Client: The target is adenylyl-sulfate kinase from Legionellaceae.

Target sequence: MLIIFGGLPGTGKTTIAKQLAQTIQAVYLRIDTIEQVLQHSKLISADCLGPEGYLIAYELAKDNLALGLKVVADSVNPIDITRNDWLTVAQHVGVPSLAIEVICSNQTEHRRRVEERTADIEHHVLPTWQEVMDKDYQPWDNVDLQLDTAVLSVEENVKKIIDLLPY

Starting nanobody: EVQLVESGGGLVQPGGSLTLSCAASGSSFRIYIMAWYRQAPGKKRELVAGIYFDGSAIYADSVKGRFTISRDNAKNSVYLQMNSLRAEDTAVYYCAVVVFGYGQLAHWGQGTLVTVSS

Predicted structure:
């Protein structure tokens, strides 16, 4: 099973995705981790970094899903092109998928989280509140589950996901 | 900081052709995805076509075989060749880009109007 996360920075998406992956013993794939390693290793210069994080994550997801493992994919998914590519990964292997959007409906709290976050990946530069608020994120109309971290705790949101899983 | 300049919209007769172009500037990173969306009056914005840095393309079913997306990575430019235009293709067309690096945020252009009318 492929579990696909999306959402703006600072919504609590990564916290939920990590806790879910730990709880269900899934392979956790984070695009930011892959991109930061490529940039920091100097294999790709910072100004030449492109889609490599997504392309690597897609292939790693296919390999692990083909082994019968659960996969949690953690990325922003800002437009339907990447969202559809994750669905294609699941379709290619012939496994079910669950698309999850994480939002924070309390804008004051969302801003506080964006501005007060520290990076959990070494040398990761986080976006500013202005960059988040310029609405660089397409509405996700057909997502399977929308989670609002202004309403439920991380633990409560993880339980909602587990209740939808087919096992 | 990413700036998008769209051009090529206008009035065209049914069955005609147009080419839309969009140039992106101000990015320190490669542009992962370049795309065209459209919004007709009273409708939601919808994907028309998208193209990855490697040239792999995706199309909405409604435009397959009529529209072709392409990109010039050296110029950070994306093009939409629209052939066999129909009245239902009338919309404001938006350029969108996803720039990888920090935040993985999308950027949108201001739009260019395409009108298909006799």

Where does the nanobody sit?

Consultant: Across helices and loops, where the target's P51, Y54, I79 and I81 offer packing surfaces alongside acidic D32, E35 and D85. Numbering is sequential along each chain, not an antibody scheme. All structures and outcomes here are computed predictions, untested by experiment.

Client: With the best design so far as each round's template, what does F29S/Y52H do?

Consultant: It is predicted to bind far better and becomes the template. In CDR1, serine keeps phenylalanine's contact with target L49 but loses A46. In CDR2, histidine preserves tyrosine's packing against target I81 and hydrogen bond to D85. Smaller side chains apparently suffice, though these contacts don't explain so large a gain.

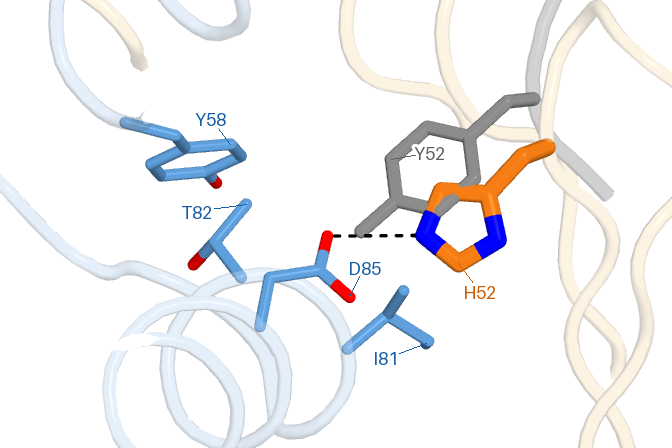
Y52H, old side chain gray and new orange, with target Y58, I81, T82 and D85 in blue. Here and below, any dashes link polar atoms that lie close in one sampled model; only those that persist from model to model count as bonds in the text.

Client: What about S28T/Q104E?

Consultant: That is computed to be highly unfavorable, with no reliable docking. S28 makes a backbone hydrogen bond with target D47, while Q104 in CDR3 bonds to target D32 and the V76 backbone. Glutamate would put negative charge beside that aspartate, a plausible cause.

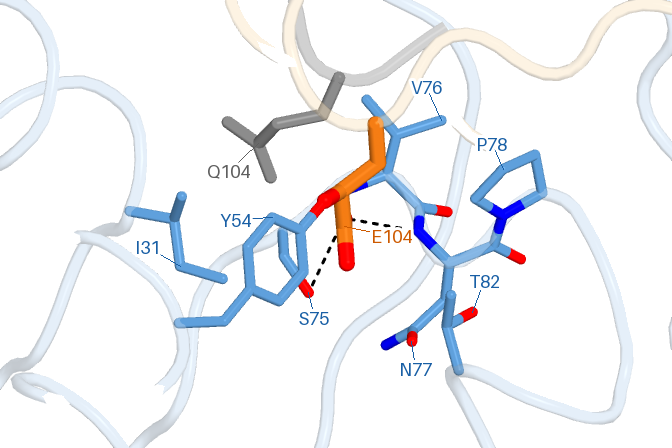
Q104E with target I31, S75 and V76.

Client: And Y32L/Y102R?

Consultant: The pair is predicted to be severely damaging, leaving the nanobody's placement uncertain. Y32 in CDR1 rests against target P51 and Y54, whereas Y102 in CDR3 only grazes target E131. Leucine may fill the ring's space poorly, but arginine could also contribute.

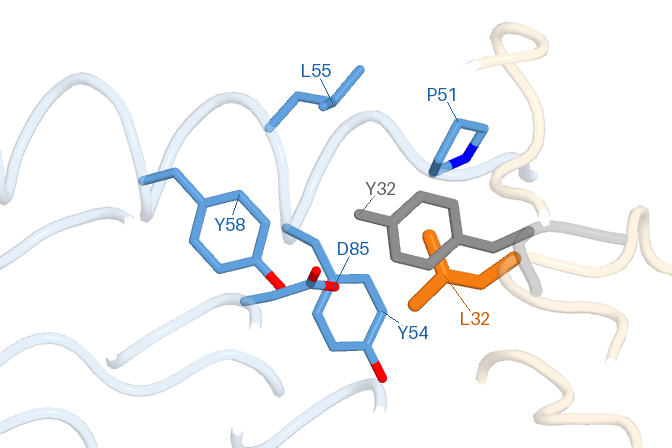
Y32L with target P51, Y54 and Y58.

Client: How does G101K/Y102K fare?

Consultant: It is predicted to bind far worse, and no dependable complex emerges. The G101 backbone hydrogen-bonds to target E35. Lysines might seem suited to target E35 and E131, but the loop may need glycine's compactness or flexibility.

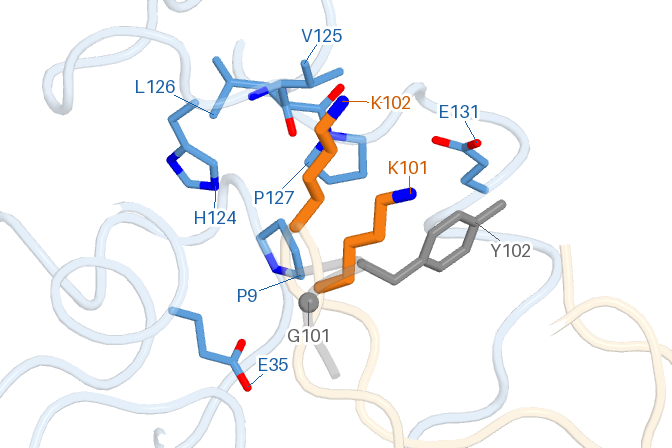
G101K/Y102K overlaid on the template's pose, with target E35 and E131.

Client: What happens with Y32R/V99T/Y102G?

Consultant: This round is predicted to be advantageous, and all three replacements carry forward. Where tyrosine lay against target P51 and Y54, R32 hydrogen-bonds to target Y54 and Y58, touches T82 and forms a salt bridge with D85. Its reach and charge probably help, though it isn't tested alone. Binder position 99 still has no stable contact, and G102 gives up a marginal one.

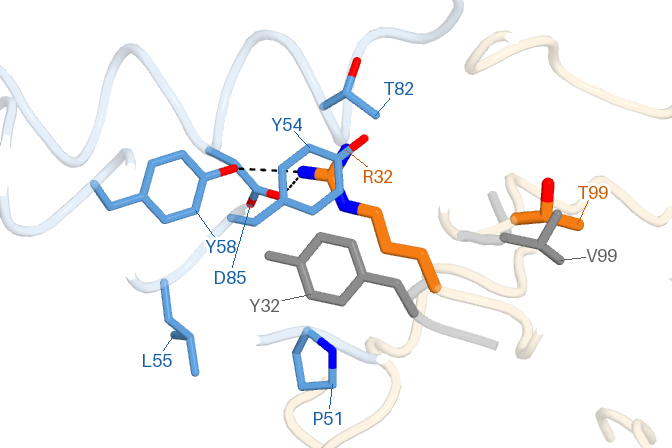
Y32R/V99T with target Y54, Y58, T82 and D85.

Client: And R32V/V98F/G101Y?

Consultant: The combination is computed to be very unfavorable, with no trustworthy placement. Valine cannot reproduce R32's polar network. In CDR3, aromatic rings may crowd the spots where V98 meets target I79 and G101 meets target E35.

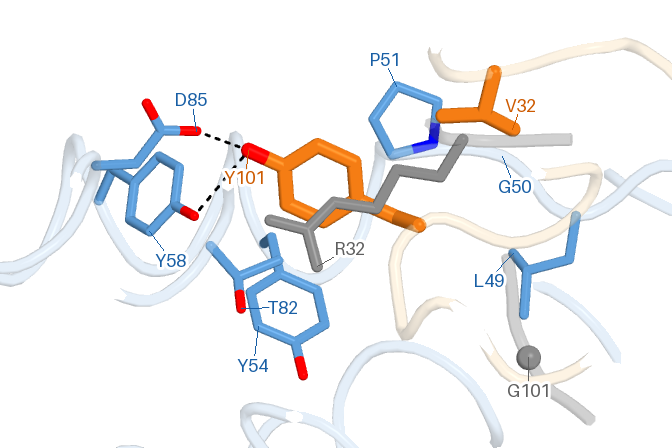
R32V/G101Y with target P51, Y54, Y58 and D85.

Client: What does S29G/A57P do?

Consultant: It is predicted to bind better and becomes the template. G29 brushes target A46 and D47, where serine had no lasting contact, and position 57 in CDR2 has none before or after. Binder H107 loses a hydrogen bond to target K135. Contacts don't explain the gain; altered loop shape might.

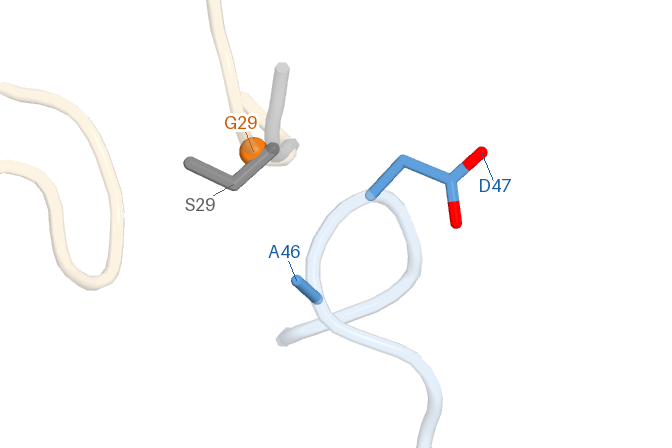
S29G with target A46 and D47.

Client: How about R32Y/Q104R?

Consultant: Predicted binding is far worse. Tyrosine hydrogen-bonds to target D85 but forfeits the salt bridge and the bonds to Y54 and Y58. R104 still touches target V76, yet loses glutamine's bonds to D32 and V76, reaching the target's V125 backbone instead. Arginine may be too long for glutamine's niche.

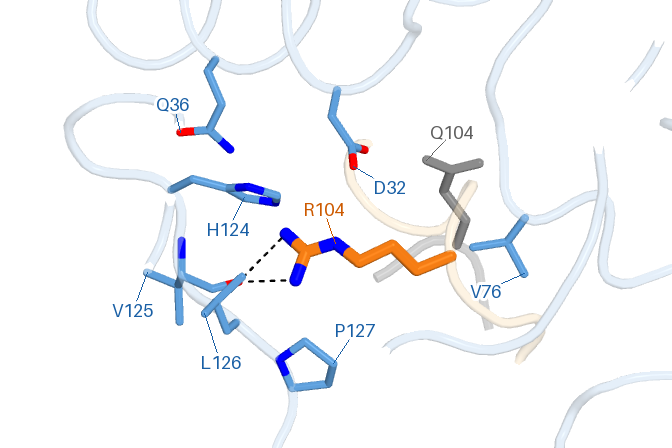
Q104R with target D32, V76 and V125.

Client: And H52R/H107E?

Consultant: These replacements are predicted to be strongly damaging. R52 turns histidine's hydrogen bond and packing with target D85 into a salt bridge, and E107 in CDR3 adds one to its contact with target K135. The contacts don't account for the loss, though charge pairs often fail to repay the cost of shedding water.

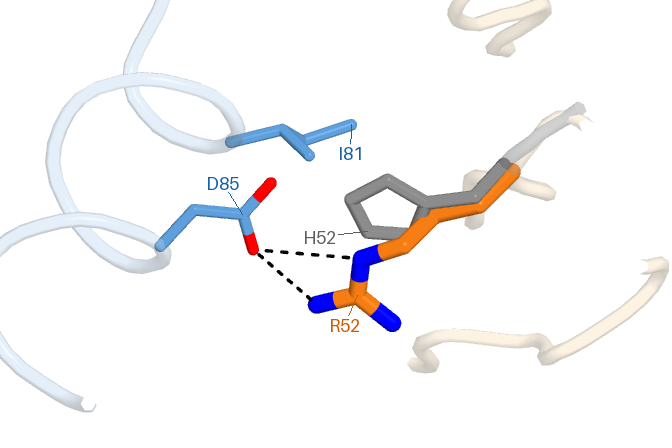
H52R with target I81 and D85.

Client: What comes of G29K/I33Y/H52N?

Consultant: The computed effect is very unfavorable, and the docking is unresolved. Tyrosine may be too bulky where I33 meets target I81, and asparagine may miss H52's bond to target D85. Lysine also removes glycine's flexibility near target A46 and D47.

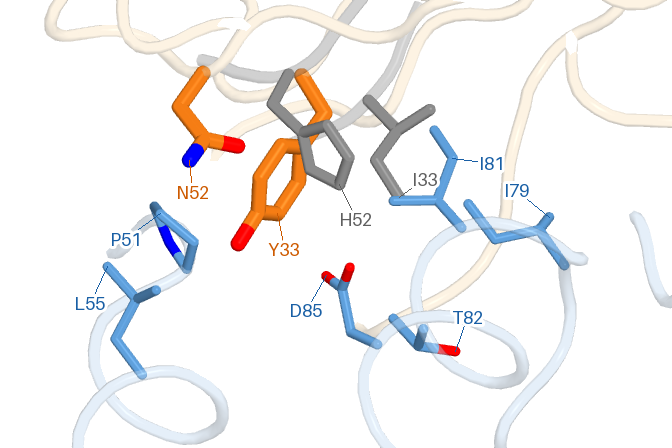
I33Y/H52N with target I79, I81 and D85.

Client: And V98G/F100V?

Consultant: That variant is predicted to bind much worse, without a credible complex. V98 covers target P78 and I79, while F100 lies against target L49, G50, P51 and Y54. Shrinking both probably strips away important hydrophobic packing.

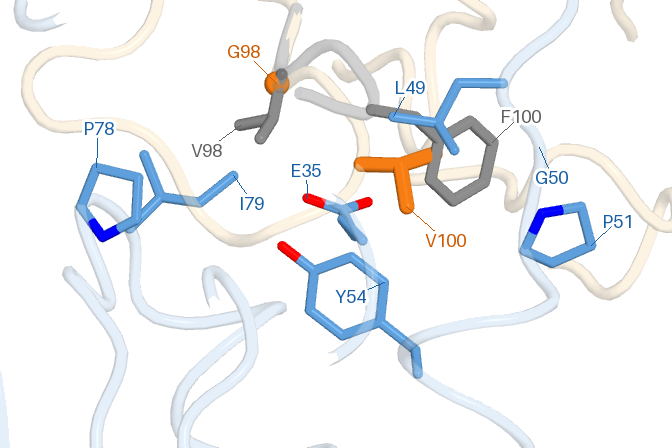
V98G/F100V overlaid on the template's pose, with target P51, Y54, P78 and I79.

Client: What about F100Y/L105V/H107Y?

Consultant: It is predicted to be heavily damaging, with no settled binding mode. It adds a hydroxyl to the ring against target P51 and Y54, shortens the leucine touching target P9, E131 and K135, and enlarges the histidine beside K135. Any of these could disturb the fit.

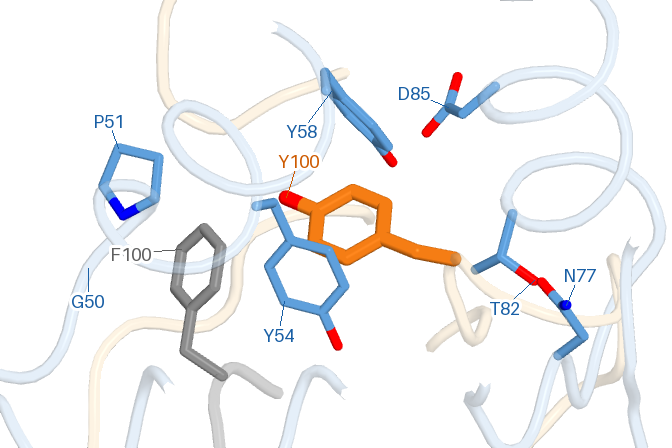
F100Y overlaid on the template's pose, with target G50, P51 and Y54.

Client: How does R32H/G101H do?

Consultant: It is computed to be strongly unfavorable, and its position on the target is unclear. Histidine, shorter and mostly neutral, probably cannot span target Y54, Y58 and D85 as R32 does. G101 only skims target E35 and L49, but may leave no room for a ring.

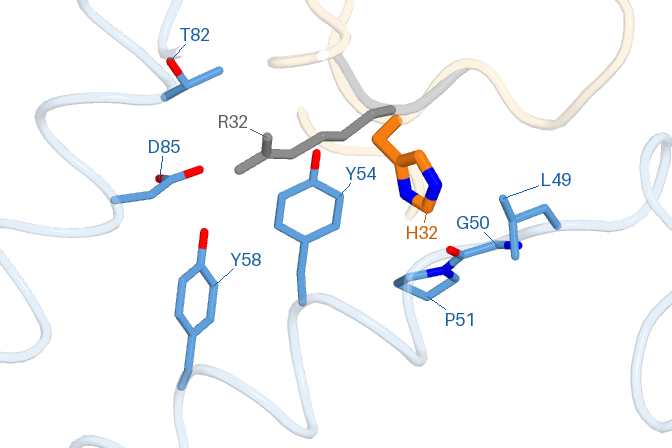
R32H overlaid on the template's pose, with target Y54, Y58 and D85.

Client: And H52Y/Q104M?

Consultant: Far worse binding is predicted. The restored tyrosine keeps the bond to target D85 and touches I81, but methionine loses glutamine's hold on target I31, D32, S75 and V76. That suggests the amide matters, although reversing Y52H may cost something too.

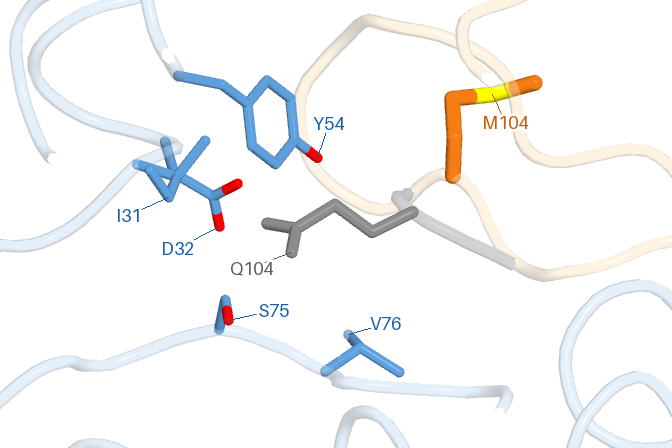
Q104M with target I31, D32, S75 and V76.

Client: What does S28K/A106D do?

Consultant: The pair is predicted to be very damaging and yields no reliable arrangement. S28 lightly contacts target A46 and D47, while A106 in CDR3 sits against target P78. Aspartate there would bring charge to a nonpolar patch and might repel target D136.

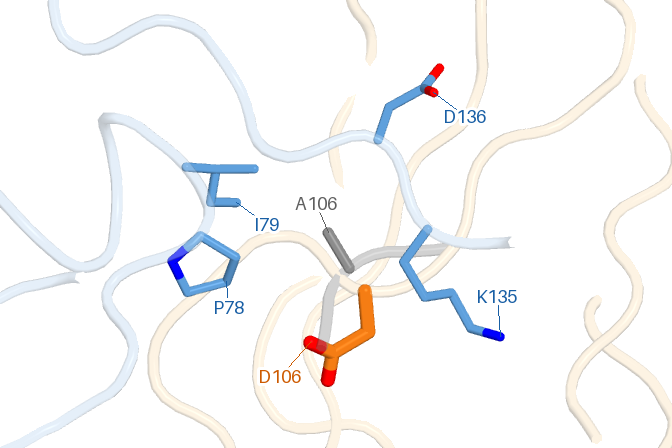
A106D overlaid on the template's pose, with target P78, I79 and D136.

Client: And R30S/A106V?

Consultant: It is predicted to bind worse. In CDR1, serine keeps the backbone bond to target L49 but loses arginine's packing and its bond to the C48 backbone. Valine extends alanine's contact with target P78 to I79 and D136, while the binder's W108 loses its I79 packing and D136 backbone bond, perhaps through crowding.

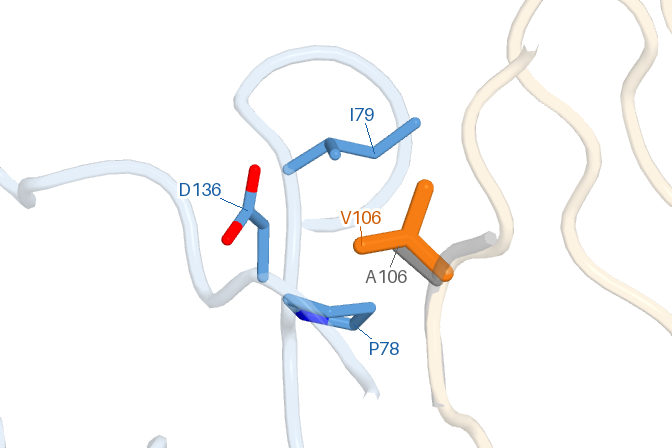
A106V with target P78, I79 and D136.

Client: Which design is best overall?

Consultant: The one carrying F29G/Y32R/Y52H/A57P/V99T/Y102G. Its interface is modelled with confidence, and it is predicted to bind far better than the start.

Final sequence: EVQLVESGGGLVQPGGSLTLSCAASGSSGRIRIMAWYRQAPGKKRELVAGIHFDGSPIYADSVKGRFTISRDNAKNSVYLQMNSLRAEDTAVYYCAVVTFGGGQLAHWGQGTLVTVSS

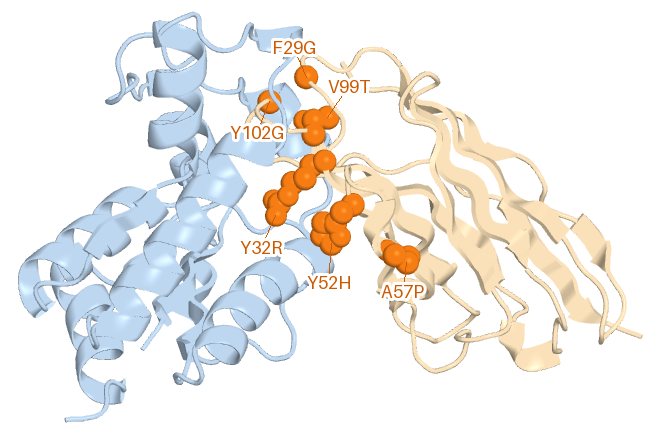
The final complex, target pale blue and binder pale orange, with side chains that differ from the start as orange spheres.

Client: What does this target want from a binder?

Consultant: The predictions favor well-fitted hydrogen-bond donors: R32 for target Y54, Y58 and D85, H52 for target D85, Q104 for target D32 and V76, and R30 for the target's C48 backbone. They also favor nonpolar packing, with F100 against target P51 and Y54, L105 against target P9, and compact I33, V98 and A106 over the target's P78, I79 and I81 patch.

The replacements come in groups, so single-position preferences are inferences. Still, the predictions argue against bulk at binder position 101, charge or branching at 106, shrinking 98 and 100 together, losing the amide at 104, and assuming that extra salt bridges will help.